User: The target is an RNA-binding protein from Euryarchaeota: MHIRSRHHIRSNNVKKILKELEKIFGTSDIDAKFKGKRFELLKTGPYDIILVDGEPLLFMPDGEPFLTVKGALSIKPERRVVVVDAGATRFVVNGADVMRPGIVQADPDIEAGNLVIVVEELHKKALAIGRALVPGDDMMGRSGKVVKSVHYVGDALWKII

The starting minibinder is: DEEEEEELANFEVIAVLVLAMLMDDDTTPEEFEEALEELRKEAEKLKKVDPGSEAYRKAQYQLKYLEQLYKKWLERKKRKKQ

The two are predicted to dock like this:
């Protein structure tokens, strides 16, 4: 992963980004973690990464602001969560997409196309960020790919800084 | 060896979980130590399968590295209490 540029984000753009995150995760969690922090934009090839006091806690997949896995581990949001079993966890940590049989719980408010947080069932730790291919209430079942992997623990984003 | 591959996969999942715990401010030392103990048990299983294997050697290096990160994490926690 190549960093093409790194610069501070203007305060009005930070406010827009945080407002989008607040719509998803609620105001109190976003304020507690991000208010008053210093924001920097890293331009890369796959997506832009947002450093919060030097930590890569946010990124912009397809221009949409969202938590990285590090961001999700810090905030521990309850919305947009998809919980996977131990069998699926081994594939998720290698960047695999998530299949219905591997999911034990999913936020029913998830819509197809939403970014989601993939969490393992044993310790409830976020391990990946993905994109829902179906609504949250259609994620459990016998077969089918339902979450496309975007970013995971140990990938290039995780290692960036 | 199919048994070796399965035990390495089990080890690597727990190793990634330990990495995630390092980044989670709410992880307790007890949770961390439980995960490290599980990791040690998986490394022992790899040793019993083949103590000369590349898989076991990699697991030993990863375990040692994660234990060092845990010690540093504990030191940071102690300083914050001061």
């Amino acid at each position: 992963m190549h960093i093409r540029s790194r610069h501070h984000i203007r305060s009005n753009n930070v406010k827009k980004i945080l407002k989008e995150l607040e719509k998803i995760f609620g105001t109190s969690d976003i304020d507690a973690k991000f208010k008053g922090k210093r924001f920097e934009l890293l331009k890369t090839g796959p997506y832009d990464i947002i450093l919060v006091d030097g930590e890569p806690l946010l990124f912009m997949p397809d221009g949409e602001p969202f938590l990285t896995v590090k961001g999700a581990l810090s905030i521990k949001p309850e919305r947009r969560v998809v919980v996977v079993d131990a069998g699926a966890t081994r594939f998720v940590v290698n960047g695999a997409d998530v299949m219905r049989p591997g999911i034990v719980q999913a936020d029913p408010d998830i819509e197809a196309g939403n970014l989601v947080i993939v969490v393992e069932e044993l310790h409830k730790k976020a391990l990946a960020i993905g994109r829902a291919l179906v609504p949250g209430d259609d994620m459990m079942g016998r077969s089918g790919k339902v979450v496309k992997s975007v970013h995971y623990v140990g990938d290039a984003l995780w290692k960036i800084i | 060896d199919e048994e070796e591959e399965e035990e390495l996969a089990n080890f690597e999942v727990i190793a990634v979980l330990v990495l995630a715990m390092l980044m989670d401010d709410d992880t307790t030392p007890e949770e961390f130590e439980e995960a490290l103990e599980e990791l040690r048990k998986e490394a022992e299983k790899l040793k019993k399968v083949d103590p000369g294997s590349e898989a076991y050697r990699k697991a030993q290096y990863q375990l040692k590295y994660l234990e060092q990160l845990y010690k540093k994490w504990l030191e940071r926690k102690k300083r914050k209490k001061q």

Every structure and every judgment about binding here comes from computation, not measurement.

The first mutant changes E to W at position 6 and D to E at 24. Binder E6 forms a salt bridge with target R90, and D24 with target K76 and K125. What happens?

Advisor: It is predicted to bind far worse, with no reliable placement on the target. E keeps the charge at 24 but is longer, which may misalign the bridges, though either change could be responsible.

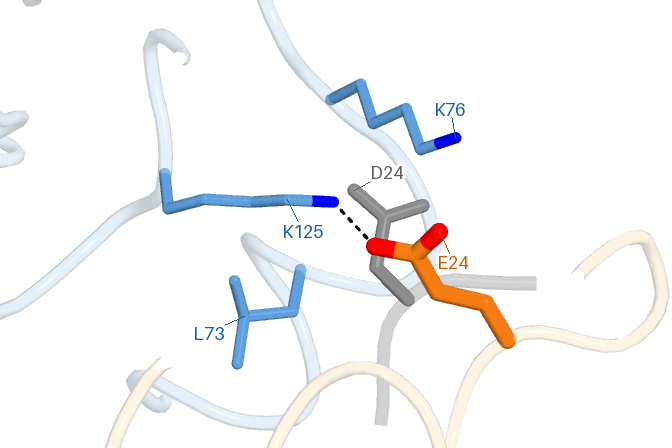
D to E at 24 near target L73, K76 and K125, with the old side chain gray, the new orange and target residues blue. In every panel, a dashed line is a polar contact in that particular model; only those that persist from model to model count as bonds in the text.

User: What about the same D to E at 24, with A to L at 20, which rests against target L73?

Advisor: The calculation strongly disfavors it and finds no dependable pose. Leucine may crowd a tight spot, but the change shared with the previous mutant is also suspect.

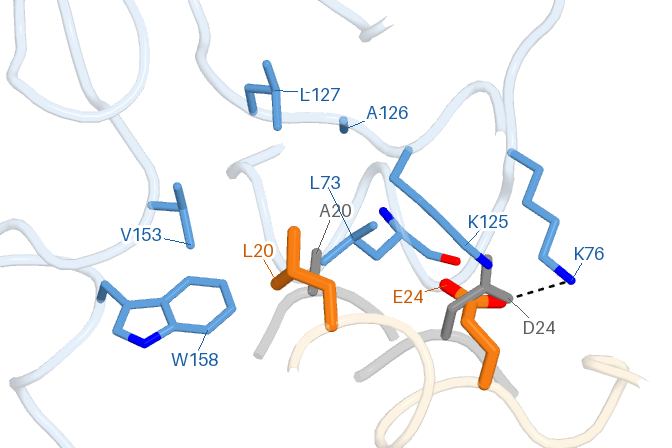
A to L at 20 and D to E at 24, near target L73, K76 and K125.

User: Next come L to I at 19, which grazes target V153 and W158, and D to Y at 24, the lysines' partner.

Advisor: This is a much poorer predicted binder, with an uncertain pose. Tyrosine cannot form salt bridges, a plausible cause.

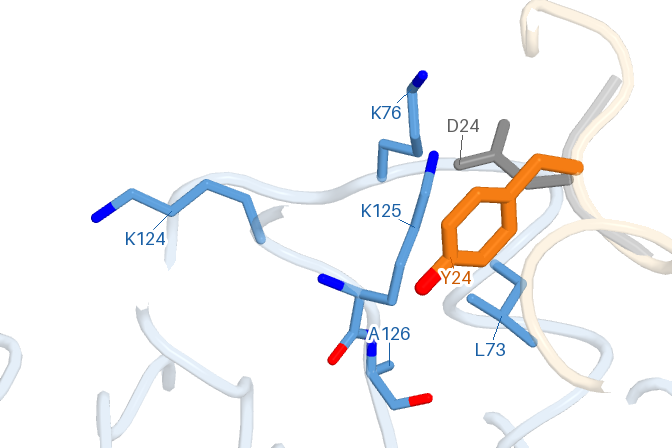
D to Y at 24, overlaid on the earlier pose, near target K76 and K125.

User: And V to L at 16, with D to E at 26? V16 packs against target V93 and V153, while D26 pairs with target K76.

Advisor: Predicted binding falls sharply, and no convincing complex emerges. Both side chains lengthen, so either may no longer fit.

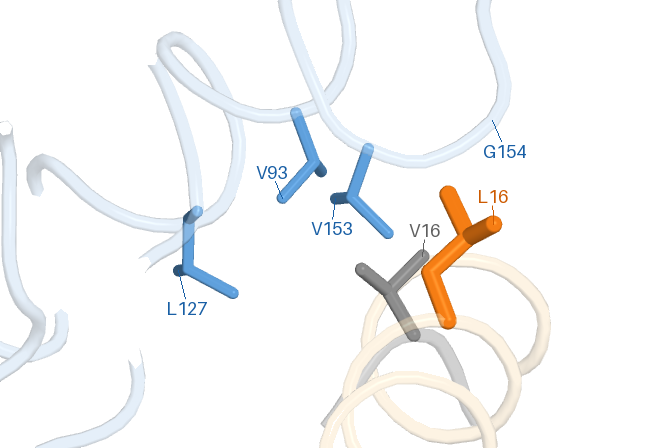
V to L at 16, near target V93 and V153.

User: Take E to D at 6, the partner of target R90, and L to G at 19, which brushes target V153 and W158.

Advisor: It is heavily disfavored by the calculation, which cannot settle its position. Glycine may loosen the first helix, and the shorter acid may miss the arginine.

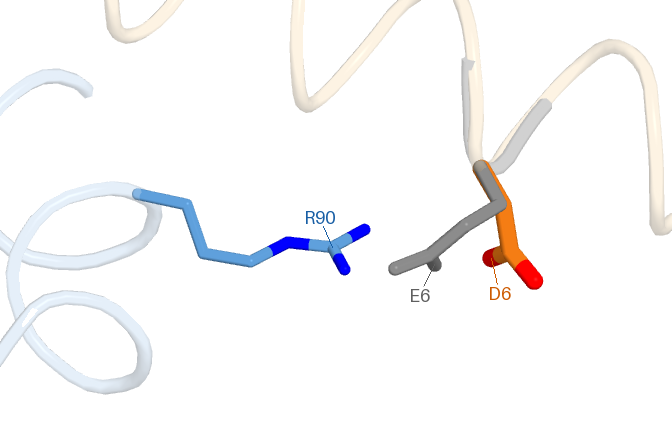
E to D at 6, overlaid on the earlier pose, beside target R90.

User: What of A to Q at 9, L to N at 17 and E to G at 38? A9 skims target R90, L17 lies against target E120, H123 and K125, and E38 has no steady contact.

Advisor: The mutant is predicted to bind much worse and lacks a trustworthy pose. Losing nonpolar packing at 17 is one candidate cause, and glycine in the second helix another.

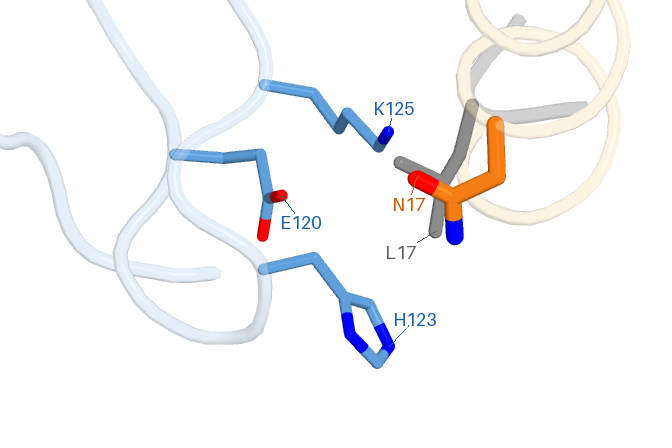
L to N at 17, near target E120, H123 and K125.

User: Now E to K at 12, which has no stable contact, and D to P at 25, a loop residue just reaching target K33.

Advisor: This is a far better predicted binder and becomes the incumbent, carrying both changes forward. K12 packs against target N94 and hydrogen-bonds to it, P25 meets target S74, and binder L19 settles onto target V153. The lysine may add an anchor while proline stiffens the loop, but their contributions cannot be separated.

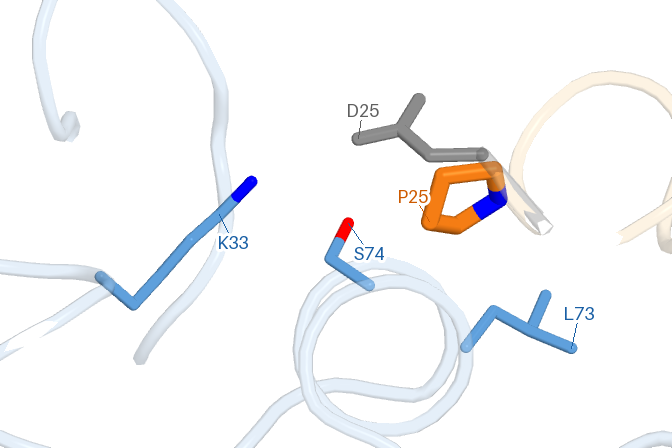
D to P at 25, near target K33, L73 and S74.

User: On that incumbent, how do L to Y at 17 and M to A at 21 fare? L17 touches target E120 and K125, and M21 target H123.

Advisor: They are strongly disfavored by the calculation. Y17 keeps those neighbors and hydrogen-bonds to H123, but A21 only grazes K125. The new bond may not repay the lost methionine packing.

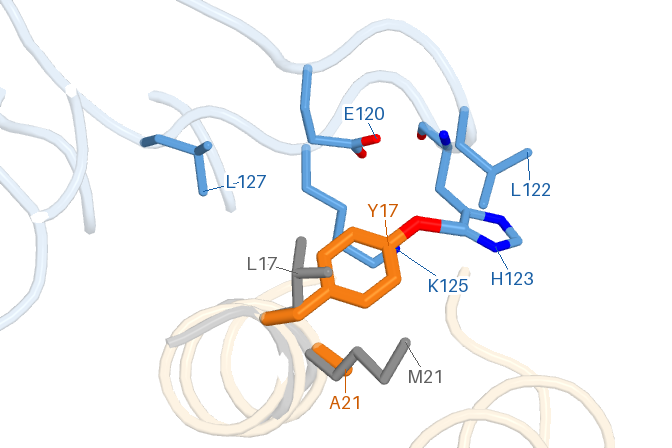
L to Y at 17 and M to A at 21, near target E120, H123 and K125.

User: Consider A to V at 20, M to G at 23 and D to G at 24. A20 contacts target L73 and K125, M23 target K70, L73 and W158, and D24 bridges K76 and K125.

Advisor: Predicted binding is far worse, with no credible pose. The salt bridges go, and adjacent glycines probably loosen the helix end.

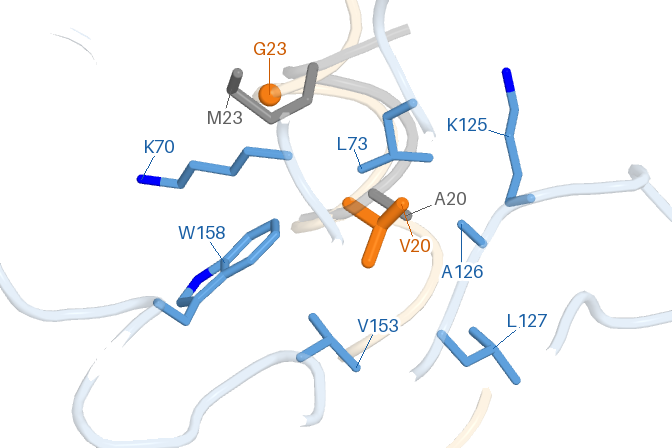
A to V at 20 and M to G at 23, near target K70, L73 and W158.

User: And L to I at 17, beside target E120 and K125, with M to A at 23, beside target K70, L73 and W158?

Advisor: The pair is predicted to bind better, and both enter the incumbent. I17 packs against E120 and H123, while A23 retains only W158. Binder M21 gains K125, and D24 shifts its packing from target K76 to L73. A smaller residue at 23 may let the helix reseat, though neither change appears alone.

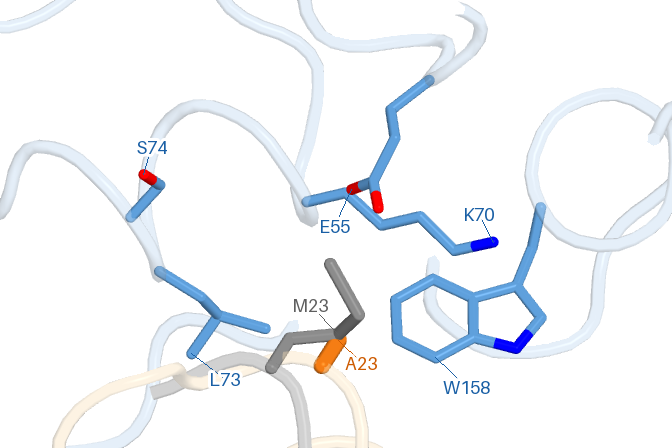
M to A at 23, near target K70, L73 and W158.

User: Next are I to S at 17, L to A at 19 and M to Q at 21. I17 touches target E120 and H123, L19 target V153, and M21 target H123 and K125.

Advisor: The result is a much poorer predicted binder that cannot be placed reliably. Too much nonpolar surface probably disappears at once.

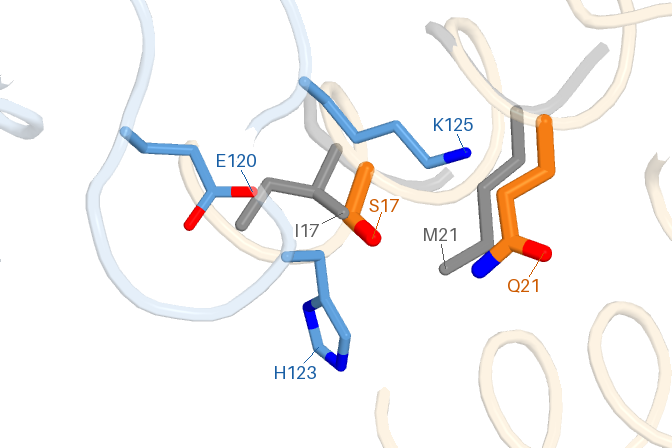
I to S at 17 and M to Q at 21, near target E120, H123 and K125.

User: What about E to N at 6, which bridges to target R90, and N to D at 10, which brushes it?

Advisor: Predicted binding is about the same, so the incumbent stays. D10 takes over the salt bridge as N6 nearly loses contact, suggesting that R90 can be served from either helical turn.

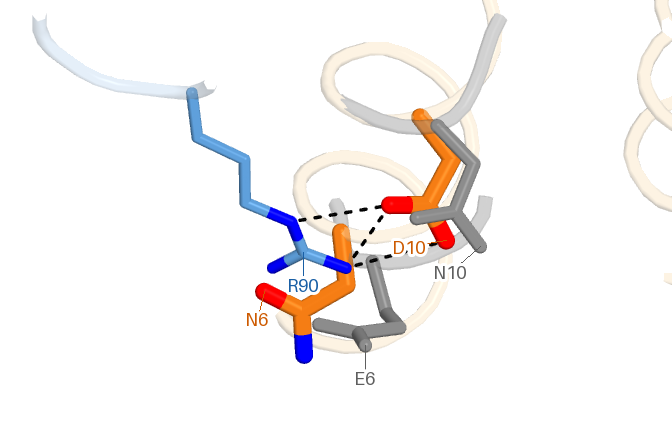
E to N at 6 and N to D at 10, beside target R90.

User: Then L to Y at 8, which lacks steady contact, and L to E at 19, which rests on target V153?

Advisor: The calculation has no real preference, and neither is kept. Y8 remains uninvolved, while E19 hydrogen-bonds to target W158, perhaps offsetting the lost packing.

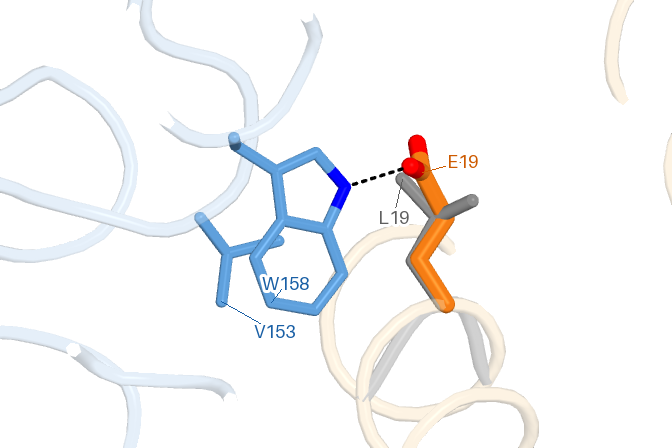
L to E at 19, near target V153 and W158.

User: How about E to W at 6, paired with target R90, and P to I at 25, against target S74?

Advisor: It is predicted to bind about as well, leaving the incumbent in place. W6 packs against R90, while I25 keeps S74 and forms a backbone hydrogen bond with target L73. Neighboring contacts reshuffle. Tolerance of W6 points toward position 24 in the first mutant, although the background differs.

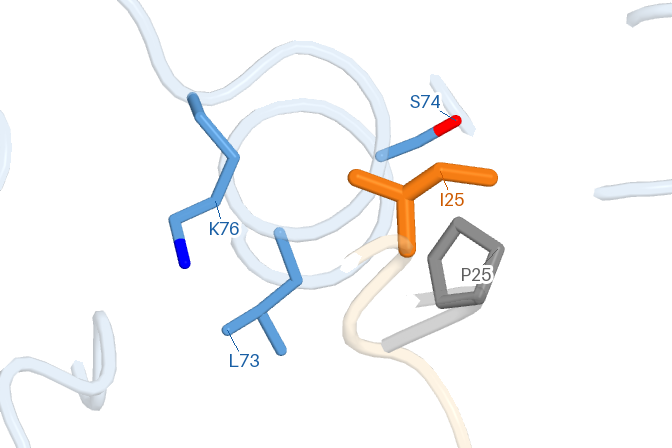
P to I at 25, near target L73, S74 and K76.

User: Now E to N at 6, the partner of target R90, with V to L at 18 and Y to W at 65, neither in steady contact.

Advisor: This mutant is favored by the calculation and becomes the incumbent. N6 hydrogen-bonds to R90, L18 and W65 make no lasting target contact, and binder T27 loses its hydrogen bond to target K125. These contacts do not explain the gain.

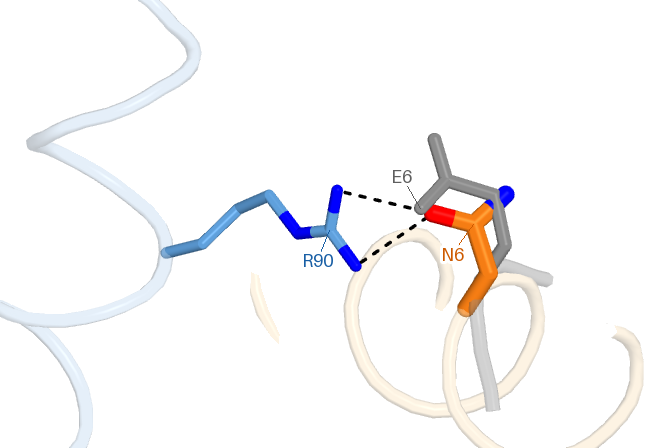
E to N at 6, beside target R90.

User: And L to E at 19, against target V153, with E to L at 42, which has no steady contact?

Advisor: Predicted binding hardly moves, so the incumbent stands. E19 keeps V153 and hydrogen-bonds to target W158, while L42 stays uninvolved. Position 19 again seems to accept a long polar residue.

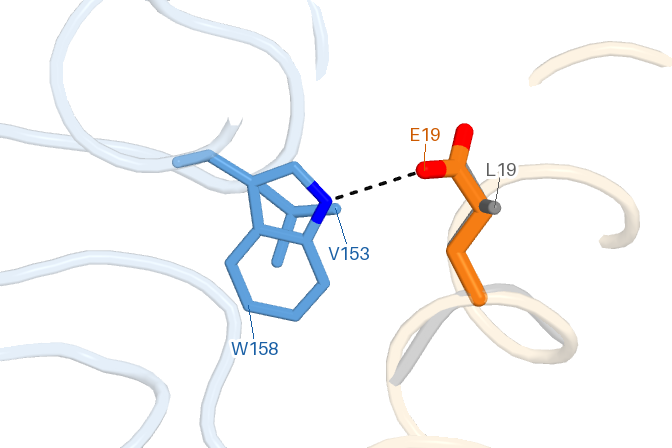
L to E at 19, near target V153 and W158.

User: What of E to Q at 5, without steady contact, and M to R at 21, packed against target H123 and K125?

Advisor: It is predicted to bind far worse. Q5 remains uninvolved, and R21 hydrogen-bonds to H123 but loses the packing. That loss, along with a positive charge near K125, is the likelier cause.

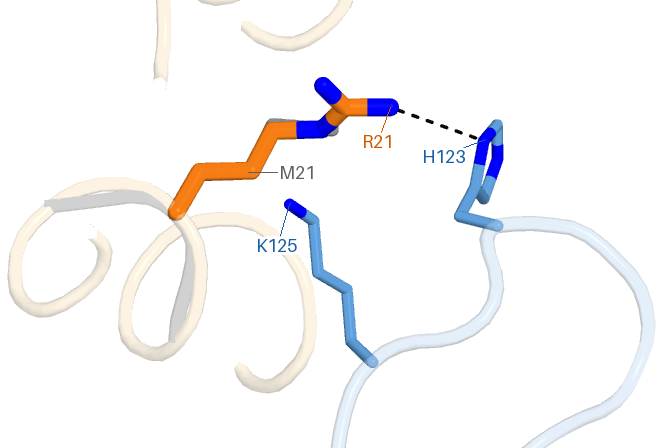
M to R at 21, near target H123 and K125.

User: Which design is best overall, and what does this target want?

Advisor: The best, a far better predicted binder than the start, carries N6, K12, I17, L18, A23, P25 and W65: DEEEENELANFKVIAVILLAMLADPDTTPEEFEEALEELRKEAEKLKKVDPGSEAYRKAQYQLKWLEQLYKKWLERKKRKKQ

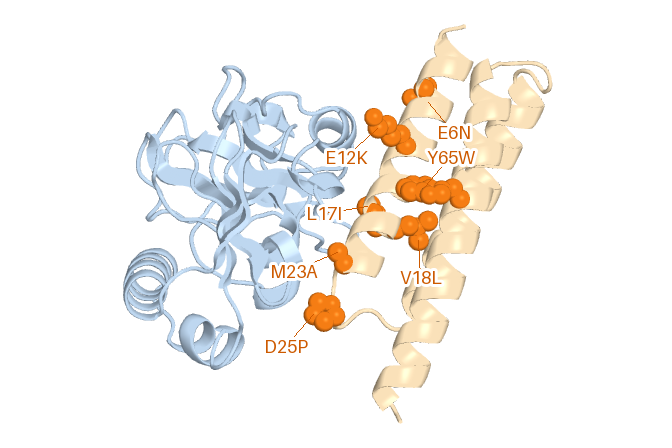
The final complex, with the target pale blue, the binder pale orange and changed side chains as orange spheres.

The predictions favor an interface built on the binder's first helix and following loop. Its nonpolar center uses V13 against target T89 and R90, V16 against V93 and V153, I17 against E120 and H123, and M21 against H123 and K125. Alanine suits binder positions 20 and 23, beside target L73 and W158.

Around that center, they favor K12 bonding to target N94, P25 against S74, and D24 and D26 meeting the target's lysines K76 and K125. Binder positions 6, 19 and 25 tolerate some variety.

They argue against replacing D24 or M21, enlarging 16 or 20, making 17 polar, or putting glycine in the helices. Each warning comes from combined changes, so blame on any single residue remains an inference.